Tuning an antibody against a DUF3037 protein

The target is a DUF3037 domain-containing protein from Burkholderiales, or possibly one domain of it: MTALPESSLRYDYAIVRVVPRVERGEFMNVGVIVLCGPANFLACSFEYNRDRLRALDPQLDMDMLDNSLNAFRSACVKGDNSNSRSLRNVFDFLVATRSAVLQVSPVHSGFSRQIDTVVESLMARFVRLP

The starting binder is an antibody Fv, made of heavy chain (HC) and light chain (LC) variable domains: VH: EVQLQQSGPELVKPGASVKVSCKASGYDITDYYMYWVKQSHGKSLEWIGYIFLKMGRISYNQKFKGKATLTVDKSSSTAFMHLNSLTSEDSAVYYCARNLYRSPNAMEYWGQGTSVTVSS VL: DIVLTQSPASLAVSLGQRATISCKASQSVSDEIFTDFNWYQQKPGQPPKLLIYAASDRASAIPARFSGSGSGTDFTLNIHPVQEEDAATYYCQQAFFPPSTFGGGTKLEIK

Co-folded model of the target and the binder:
Amino acid sequence: MTALPESSLRYDYAIVRVVPRVERGEFMNVGVIVLCGPANFLACSFEYNRDRLRALDPQLDMDMLDNSLNAFRSACVKGDNSNSRSLRNVFDFLVATRSAVLQVSPVHSGFSRQIDTVVESLMARFVRLP
Amino acid sequence: EVQLQQSGPELVKPGASVKVSCKASGYDITDYYMYWVKQSHGKSLEWIGYIFLKMGRISYNQKFKGKATLTVDKSSSTAFMHLNSLTSEDSAVYYCARNLYRSPNAMEYWGQGTSVTVSS
Amino acid sequence: DIVLTQSPASLAVSLGQRATISCKASQSVSDEIFTDFNWYQQKPGQPPKLLIYAASDRASAIPARFSGSGSGTDFTLNIHPVQEEDAATYYCQQAFFPPSTFGGGTKLEIK
């Protein structure tokens, strides 16, 4: 479906992943980040199950992961208080993240007038277990 | 268990204001969307808006901007809807509703409804 | 605003038969990722009860005799086999575009 809805806004998003060992190519989705410049909107959300992550890698440092996600979230909140160009810069910086345990998916786009519910909708679809 | 308990019926005169409360129990009121819905007698449902404290977002149906004001008191776990300048067209049952965990846009838990009657 | 047209406005069905309720949106309310379309049941004096979300997913504790389908502009709720307790009014809802809107309702009666 390619028709634009009435008054729809384009948003960009990416999925945040825990990648315990890059060489193995295994990961778990743990969050999303969303940018909608026209709505002056930048936000992220994270949710994960520690037992699932330990099954993926028993040696994963959970405190380091929590700290990395908190830093990611903090950068996102600071950007949300800025103008839309600053928001784009923060988003572009965060989606390029290649840390010891975090990677971000390719950027995708969508359309929505209900930008306030997009983060939770993406979380429900791509991060939370059914 | 999740419960939403609304304040009791209101009988008011035109021009008055009313504040409907919705007390949430069984979950953290800040983690979910709280929707408000109007149902006039014998008619369908009208979406008023929502408040979502986790992200500091409030959204209104344009039809109800200026008519309805949504707030939440986190310490009492209570959502409120204030309706001002009431007319007979505002007579209806008003519901609060919380979203489904797996869908922010579906209303899984509903309050029992608050009847507001505006009589001249 | 997106107009949802439900049909029929009322429906009488014998026990054990199939009830089919249609809801048509004035424009598409889905994309490749999301279909924010819901069905509710409402009995007199009660709040609405969520039956189906995301066009086809049953809400918690909803019996398998309730099923939803559709995308874009055309959506259907099926109840099969119909039971006495299913006598109620049924509403569709799109929640894809604000303001979220509801259909006019379909009253189901048991013959």
């Amino acid at each position: 479906m390619t028709a634009l809805p009435e008054s729809s806004l384009r948003y960009d998003y990416a999925i945040v992943r825990v990648v315990p060992r890059v060489e193995r190519g295994e990961f778990m989705n743990v969050g999303v980040i969303v940018l909608c410049g026209p709505a002056n909107f930048l936000a992220c959300s994270f949710e994960y199950n520690r037992d699932r992550l330990r099954a993926l890698d028993p040696q994963l440092d959970m405190d380091m992961l929590d700290n990395s996600l908190n830093a990611f979230r903090s950068a996102c909140v600071k950007g949300d208080n800025s103008n839309s160009r600053s928001l784009r810069n923060v988003f572009d910086f965060l989606v390029a993240t290649r840390s010891a345990v975090l990677q971000v998916s390719p950027v995708h786009s969508g359309f929505s007038r209900q930008i306030d519910t997009v983060v939770e909708s993406l979380m429900a679809r791509f991060v939370r277990l059914p | 268990e999740v419960q939403l308990q609304q304040s009791g019926p209101e009988l008011v005169k035109p021009g008055a204001s009313v504040k409907v409360s919705c007390k949430a129990s069984g979950y953290d009121i800040t983690d979910y969307y709280m929707y408000w819905v109007k149902q006039s007698h014998g008619k369908s449902l009208e979406w008023i808006g929502y408040i979502f404290l986790k992200m500091g977002r409030i959204s209104y149906n344009q039809k109800f901007k200026g008519k309805a004001t949504l707030t939440v008191d986190k310490s009492s776990s209570t959502a409120f809807m204030h309706l001002n300048s009431l007319t007979s067209e505002d007579s209806a049952v008003y519901y609060c509703a919380r979203n489904l965990y797996r869908s922010p846009n579906a209303m899984e838990y509903w309050g029992q409804g608050t009847s507001v009657t505006v009589s001249s | 605003d997106i107009v949802l047209t439900q049909s029929p406005a009322s429906l009488a069905v014998s026990l054990g038969q199939r009830a089919t309720i249609s809801c048509k949106a004035s424009q598409s309310v889905s994309d490749e990722i999301f279909t924010d379309f819901n069905w509710y049941q409402q009995k007199p004096g009660q709040p609405p009860k969520l039956l189906i979300y995301a066009a086809s997913d049953r809400a918690s504790a909803i019996p398998a005799r309730f099923s939803g389908s559709g995308s874009g502009t055309d959506f259907t709720l099926n109840i099969h086999p119909v039971q006495e307790e299913d006598a109620a009014t049924y509403y569709c809802q799109q929640a894809f575009f604000p303001p979220s809107t509801f259909g006019g309702g379909t009253k189901l009666e048991i013959k």

The site centers on a target helix bearing Asp116, Thr117, Glu120, Ser121 and Arg125. Arg113 and Gln114 lie in the loop before it, Arg128 through Pro130 form the tail after it, and Phe41 sits on a nearby strand. The heavy chain covers the helix's acidic residues, Phe41 and the tail, while the light chain meets the preceding loop and the area around Arg125.

Antibody residues are labeled HC or LC and numbered sequentially along each chain; unlabeled residues belong to the target. All structures and binding effects here come from computation, not measurement. Each variant is compared with the baseline, the best design up to that point.

HC Met55Asn + LC Phe97Ile leaves computed binding about where it started. In CDR-H2, methionine lies against hydrophobic Phe41 and Val119, whereas the shorter, polar asparagine only grazes Asp116. In CDR-L3, isoleucine keeps phenylalanine's contact with Pro5 and adds Arg113. Elsewhere, LC Ile33 stops packing against Arg125. These shifts may cancel or simply matter little, and the starting design remains the baseline.

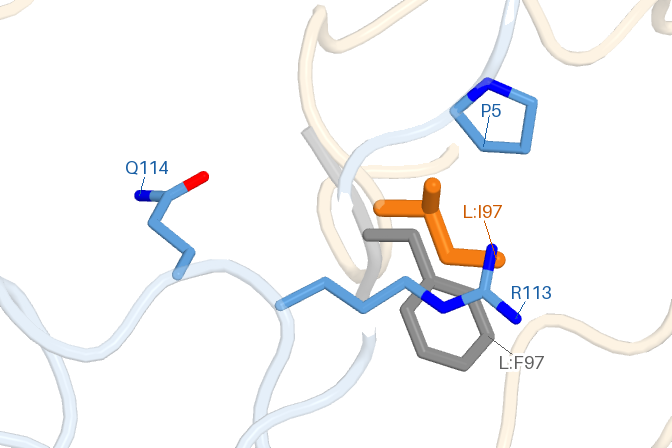
LC Phe97Ile, with the old side chain in gray, the new one in orange, and target Pro5, Arg113 and Gln114 in blue. Here and below, any dashes link polar atoms that lie close in one sampled model; only those that persist from model to model count as bonds in the text.

HC Tyr33Phe + LC Pro98Ser comes out ahead in the prediction. Removing the hydroxyl in CDR-H1 gives up a hydrogen bond to the Asp116 backbone, but the ring stays against Thr117 and Glu120 and now rests on Asp116 too. In CDR-L3, serine keeps proline's contact with Gln114 and lets go of Arg113. Ring packing seems sufficient at HC position 33, though the gain cannot be assigned to either substitution alone. Both enter the baseline.

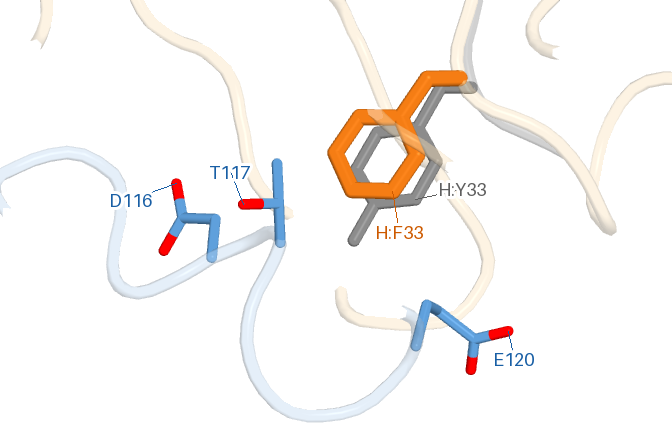
HC Tyr33Phe beside target Asp116, Thr117 and Glu120.

With HC Arg57Phe + LC Phe34Asp, computed binding goes up. The CDR-H2 arginine forms a salt bridge with Asp116 and lies against both it and Phe41. Phenylalanine keeps that packing without the charge, while HC Met55 loses touch with Phe41. In CDR-L1, a ring that contacts Ser121, Leu122 and Arg125 becomes an aspartate that merely brushes Ser121. An aromatic neighbor may suit Phe41 better than a flexible, charged one, but the two effects are not separated here. Both substitutions carry forward.

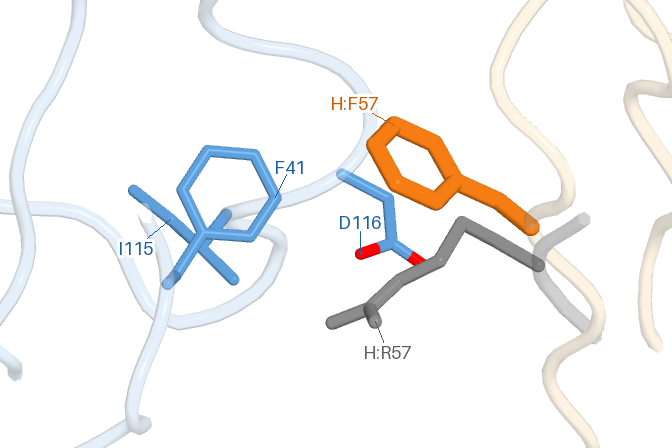
HC Arg57Phe with target Phe41, Ile115 and Asp116.

HC Tyr35Leu + LC Ser100Asn is computed to be unfavorable. The CDR-H1 tyrosine just reaches Thr117, and leucine makes no lasting contact. In CDR-L3, asparagine turns a faint contact with Gln114 into a hydrogen bond. HC Tyr101 also gains hydrogen bonds to Glu47 and Arg128, but the salt bridge from HC Lys54 to Glu120 disappears, as does packing against Val119 and Ser121. Those losses may outweigh the new bonds, and the baseline stands.

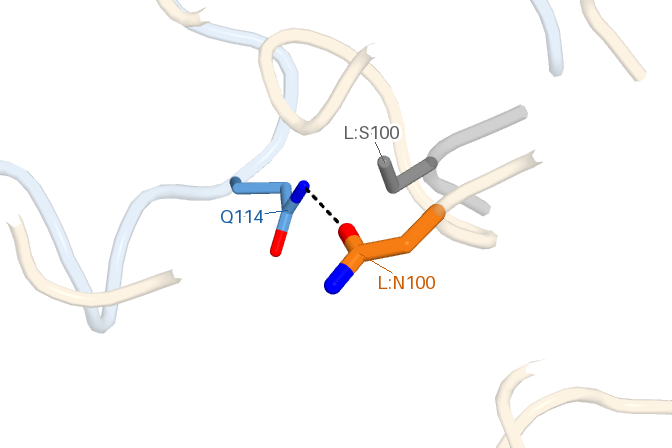
LC Ser100Asn next to target Gln114.

HC Arg102Lys, on its own, comes out behind in the prediction. The CDR-H3 arginine rests on Pro130; lysine does the same and adds a hydrogen bond to the Leu129 backbone. Farther away, LC Phe96 picks up Arg113, LC Ile33 loses Tyr13, and the LC Phe97 backbone loses a hydrogen bond to Gln114. The local contacts do not explain the decline, which may depend on the rest of this design. Arginine stays.

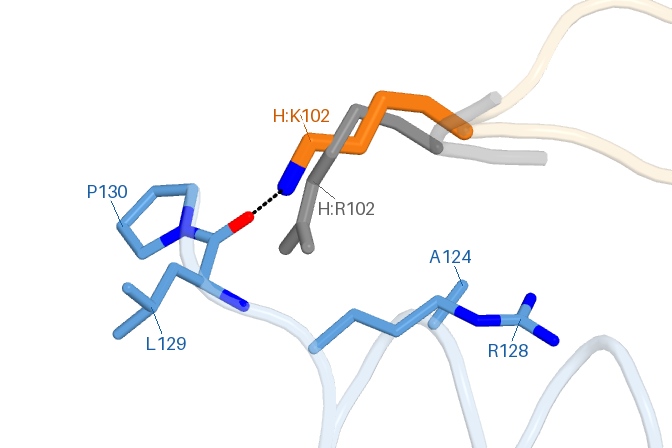
HC Arg102Lys among target Ala124, Arg128, Leu129 and Pro130.

HC Phe57Arg + LC Ser98Pro restores two starting residues, and computed binding goes down. Arginine recovers its salt bridge with Asp116 but does not keep the ring's contact with Phe41. Proline regains Arg113, while the backbones of LC Ala95 and LC Phe97 lose hydrogen bonds to Gln114. Uncovering Phe41 or constraining CDR-L3 with proline could each be responsible. Neither reversal is kept.

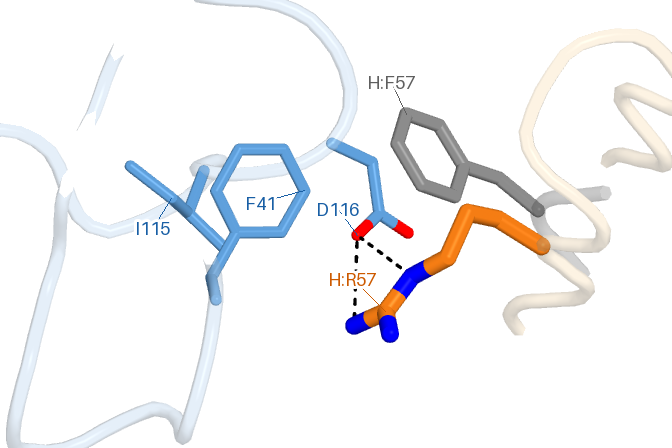
HC Phe57Arg with target Phe41, Ile115 and Asp116.

HC Ser103Asp is computed to be favorable. Neither serine nor aspartate at this CDR-H3 position holds a steady contact with the target, and LC Ile33 actually loses its packing with Tyr13 and its backbone hydrogen bond to Arg125. Contacts therefore do not account for the gain. The added negative charge might influence the loop's shape or act at longer range, but that is conjecture. HC Asp103 joins the baseline.

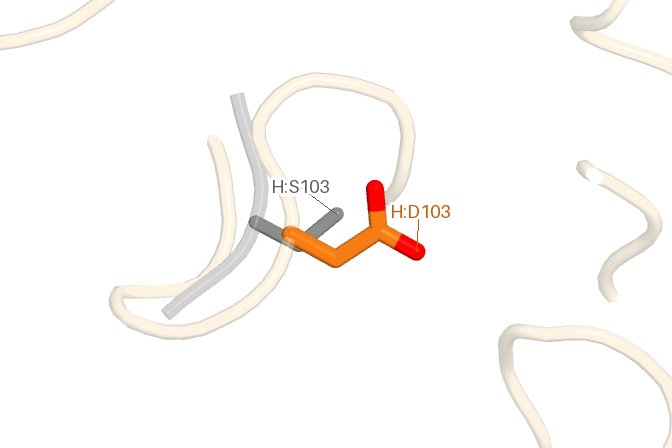
HC Ser103Asp, with no target residue near enough to draw.

HC Tyr50Asn + HC Pro104Val comes out far behind in the prediction. In the baseline, the CDR-H2 tyrosine packs against Asp116 and hydrogen bonds to it, while the CDR-H3 proline sits on Thr117, Glu120 and Ser121. The variant cannot be placed reliably on the target, so its contacts are unknown. Asparagine lacks tyrosine's reach and valine lacks proline's backbone constraint, so either could disturb the fit to the helix. Both are dropped.

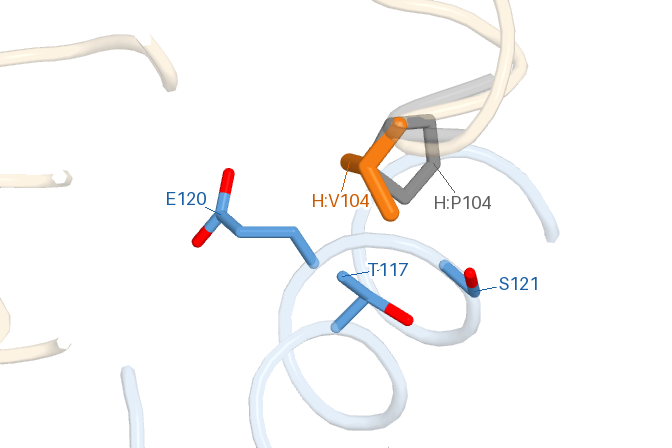
HC Pro104Val overlaid on the baseline pose, with target Thr117, Glu120 and Ser121.

For HC Arg102Lys + LC Asp34Phe, the prediction is essentially level. Lysine keeps arginine's contact with Pro130. The aspartate only skims Tyr11, Phe111 and Arg125, whereas the restored ring packs against Ser121, Leu122 and Arg125, and LC Ile33 recovers its contacts with Tyr13 and Arg125. This fuller packing either adds little or offsets a cost of the lysine. The baseline is unchanged.

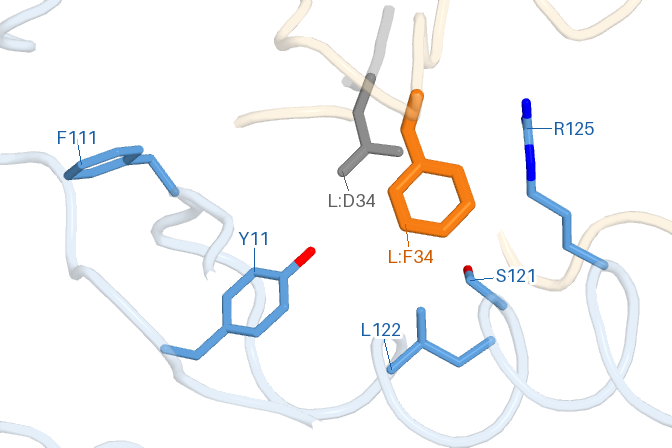
LC Asp34Phe with target Tyr11, Phe111, Ser121, Leu122 and Arg125.

HC Phe52Leu + LC Asp34Phe makes no appreciable difference to computed binding. Leucine in CDR-H2 lies against Glu120 as phenylalanine does, and the light chain ring replaces aspartate's glancing contacts with packing against Ser121 and Leu122. Among other shifts, HC Asn105 gains a hydrogen bond to Ser121 and HC Pro104 loses Thr117. A smaller hydrophobic residue appears tolerable at HC position 52, at least in this pairing. Neither substitution is adopted.

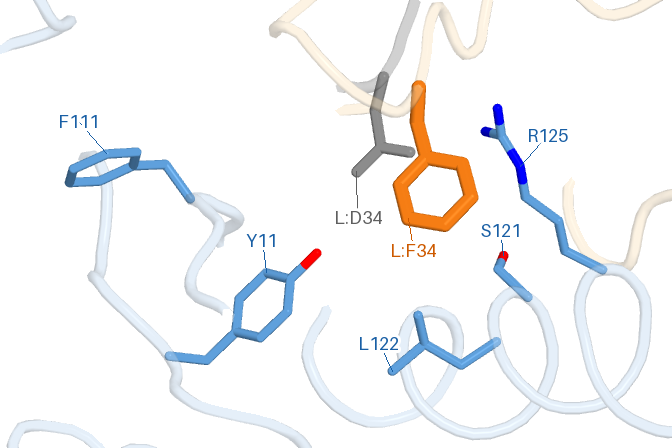
LC Asp34Phe in this variant, beside target Tyr11, Phe111, Ser121, Leu122 and Arg125.

With HC Asp31Arg + HC Phe52Leu, computed binding goes down sharply. The CDR-H1 aspartate barely reaches Glu120, while arginine forms a salt bridge with Glu47. Leucine still contacts Glu120, but HC Lys54 loses its salt bridge there and HC Pro104 loses Thr117. Since leucine is tolerated in the previous variant, suspicion falls on the charge reversal or on the combination. Reaching for Glu47 may pull the antibody out of its fit to the helix. The baseline holds.

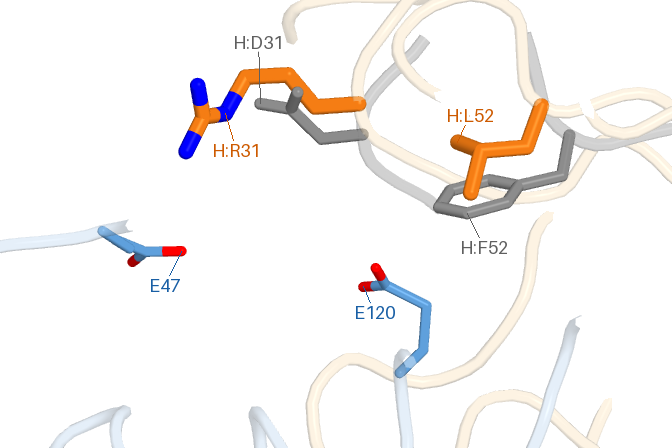
HC Asp31Arg + HC Phe52Leu with target Glu47 and Glu120.

LC Phe37Leu is computed to be about neutral. Neither side chain at this CDR-L1 position makes sustained contact with the target, and both are hydrophobic, which plausibly explains why the swap matters so little. The baseline keeps phenylalanine.

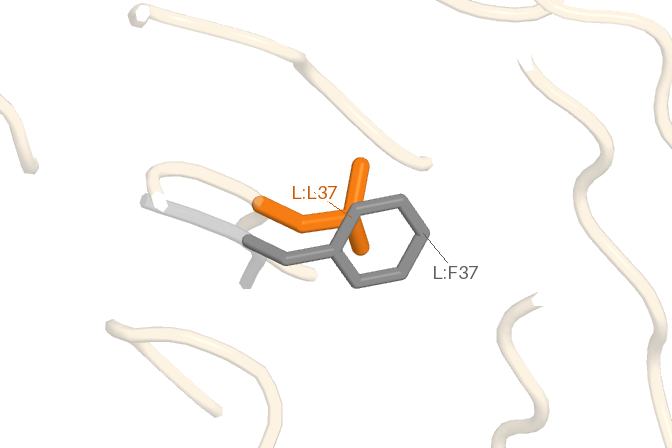
LC Phe37Leu, with no target residue within drawing range.

HC Phe33Pro is computed to be strongly unfavorable. The phenylalanine spans Asp116, Thr117 and Glu120 at the center of the site, and with proline no trustworthy binding pose emerges. Proline cannot supply the same broad surface, and it restricts the backbone and removes an amide hydrogen. Lost packing, a distorted CDR-H1 or both are likely causes. The substitution is discarded.

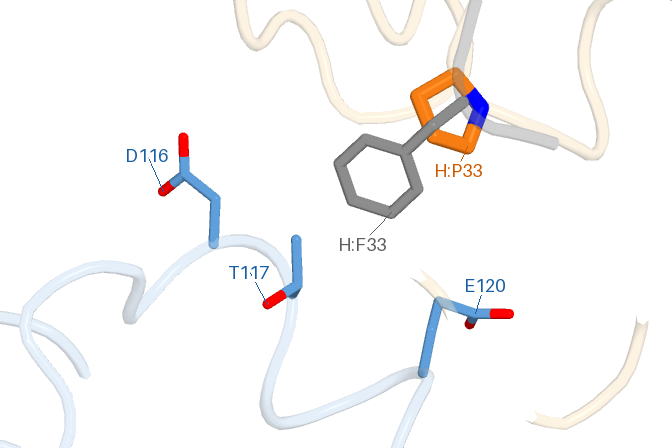
HC Phe33Pro overlaid on the baseline pose, with target Asp116, Thr117 and Glu120.

HC Phe57His + HC Pro104Leu sends computed binding down steeply. The baseline phenylalanine contacts Phe41 and Asp116, and the proline fits against Thr117, Glu120 and Ser121. The variant's placement is too uncertain to assign new contacts. Histidine may be too polar for the Phe41 patch, and leucine may crowd the helix or loosen CDR-H3, but their shares cannot be told apart. Neither carries forward.

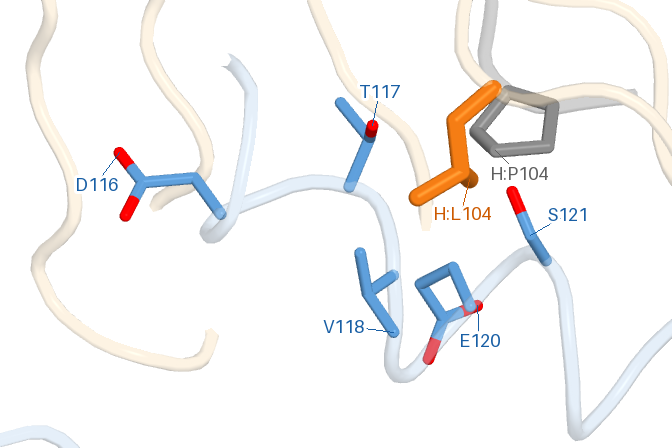
HC Pro104Leu overlaid on the baseline pose, with target Asp116, Thr117, Val118, Glu120 and Ser121.

HC Phe57Trp comes out far behind in the prediction. Tryptophan keeps the contacts with Phe41 and Asp116 and adds Val119. However, the salt bridge between HC Lys54 and Glu120 breaks, and LC Asp1, LC Ile2 and LC Gln27 newly meet Glu6. Such distant changes suggest that the larger ring tilts the whole antibody, so size seems to matter as well as aromatic character. Phenylalanine remains.

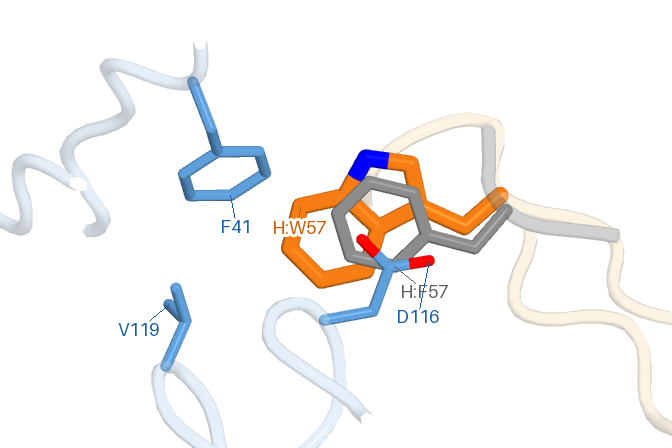
HC Phe57Trp beside target Phe41, Asp116 and Val119.

HC Phe33Tyr + HC Tyr50Lys is computed to be unfavorable. The restored hydroxyl at HC position 33 hydrogen bonds to the Asp116 backbone again. At HC position 50, lysine trades tyrosine's hydrogen bond and packing with Asp116 for a salt bridge, and also bonds to Gln114 and touches Thr117. HC Ser59 gains a hydrogen bond to Asp116, while HC Lys54 loses its bridge to Glu120. Polar groups must shed water to pair up, so the new bonds may not repay the lost ring packing around Asp116. The pair is set aside.

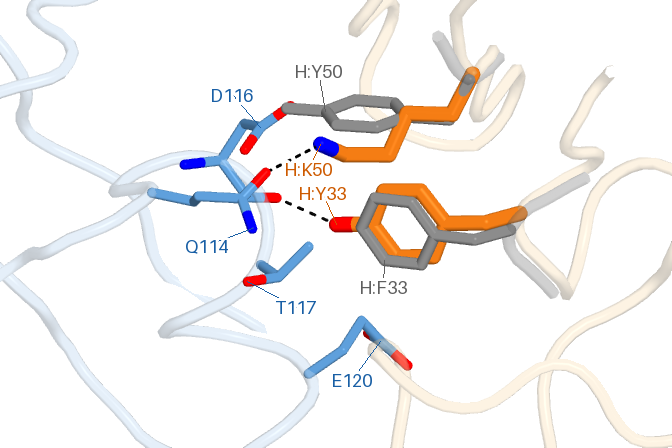
HC Phe33Tyr + HC Tyr50Lys with target Gln114, Asp116, Thr117 and Glu120.

HC Arg102Lys + LC Phe37Leu comes out about even in the prediction. Lysine only brushes Ala124 and Pro130, where arginine rests against Pro130, and LC position 37 still has no steady target contact. LC Ile33 regains Tyr13 and its backbone hydrogen bond to Arg125. The lysine's earlier cost does not show here, suggesting that it depends on context. The baseline stays as it is.

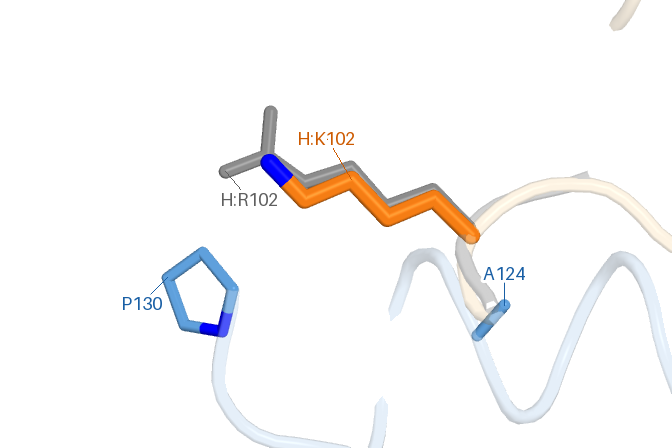
HC Arg102Lys near target Ala124 and Pro130.

The best design overall carries HC Tyr33Phe + HC Arg57Phe + HC Ser103Asp + LC Phe34Asp + LC Pro98Ser. It comes out far ahead of the start in the prediction, with moderate confidence in its modeled interface.

Its sequence is: VH: EVQLQQSGPELVKPGASVKVSCKASGYDITDYFMYWVKQSHGKSLEWIGYIFLKMGFISYNQKFKGKATLTVDKSSSTAFMHLNSLTSEDSAVYYCARNLYRDPNAMEYWGQGTSVTVSS VL: DIVLTQSPASLAVSLGQRATISCKASQSVSDEIDTDFNWYQQKPGQPPKLLIYAASDRASAIPARFSGSGSGTDFTLNIHPVQEEDAATYYCQQAFFSPSTFGGGTKLEIK

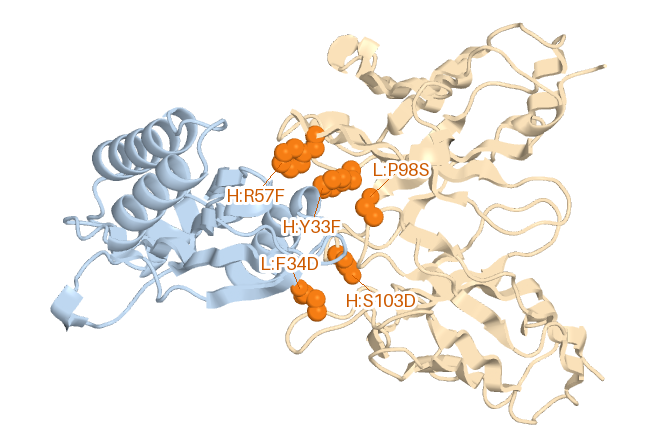
The final complex, with the target in pale blue, the antibody in pale orange, and side chains that differ from the start as orange spheres.

Against this target, the predictions favor rings fitted closely to the helix at Asp116, Thr117 and Glu120, despite its acidity. That means phenylalanine at HC position 33, a hydrogen-bonding tyrosine at HC position 50 and a compact proline at HC position 104, although the latter two are only ever replaced alongside other substitutions. Beside Phe41, HC position 57 does best with phenylalanine. HC position 52 appears to accept either phenylalanine or leucine.

Around those rings, the favored design keeps polar links from HC Asn105 to Thr117, HC Tyr101 to the Leu129 backbone, and HC Lys54 to Glu120. Every variant seen to lose that last salt bridge falls behind, though the lysine itself is never varied. Aspartate is favored at HC position 103 without a direct contact, and arginine is the safer choice at HC position 102. Serine at LC position 98, against Gln114, has support from paired substitutions, while LC positions 34 and 37 look more permissive.

The predictions argue against proline at HC position 33 and tryptophan at HC position 57 and, less directly, against new positive charges at HC positions 31, 50 and 57. At this site, an added salt bridge or hydrogen bond does not reliably raise computed binding, and preserving the fit along the helix appears to count for more.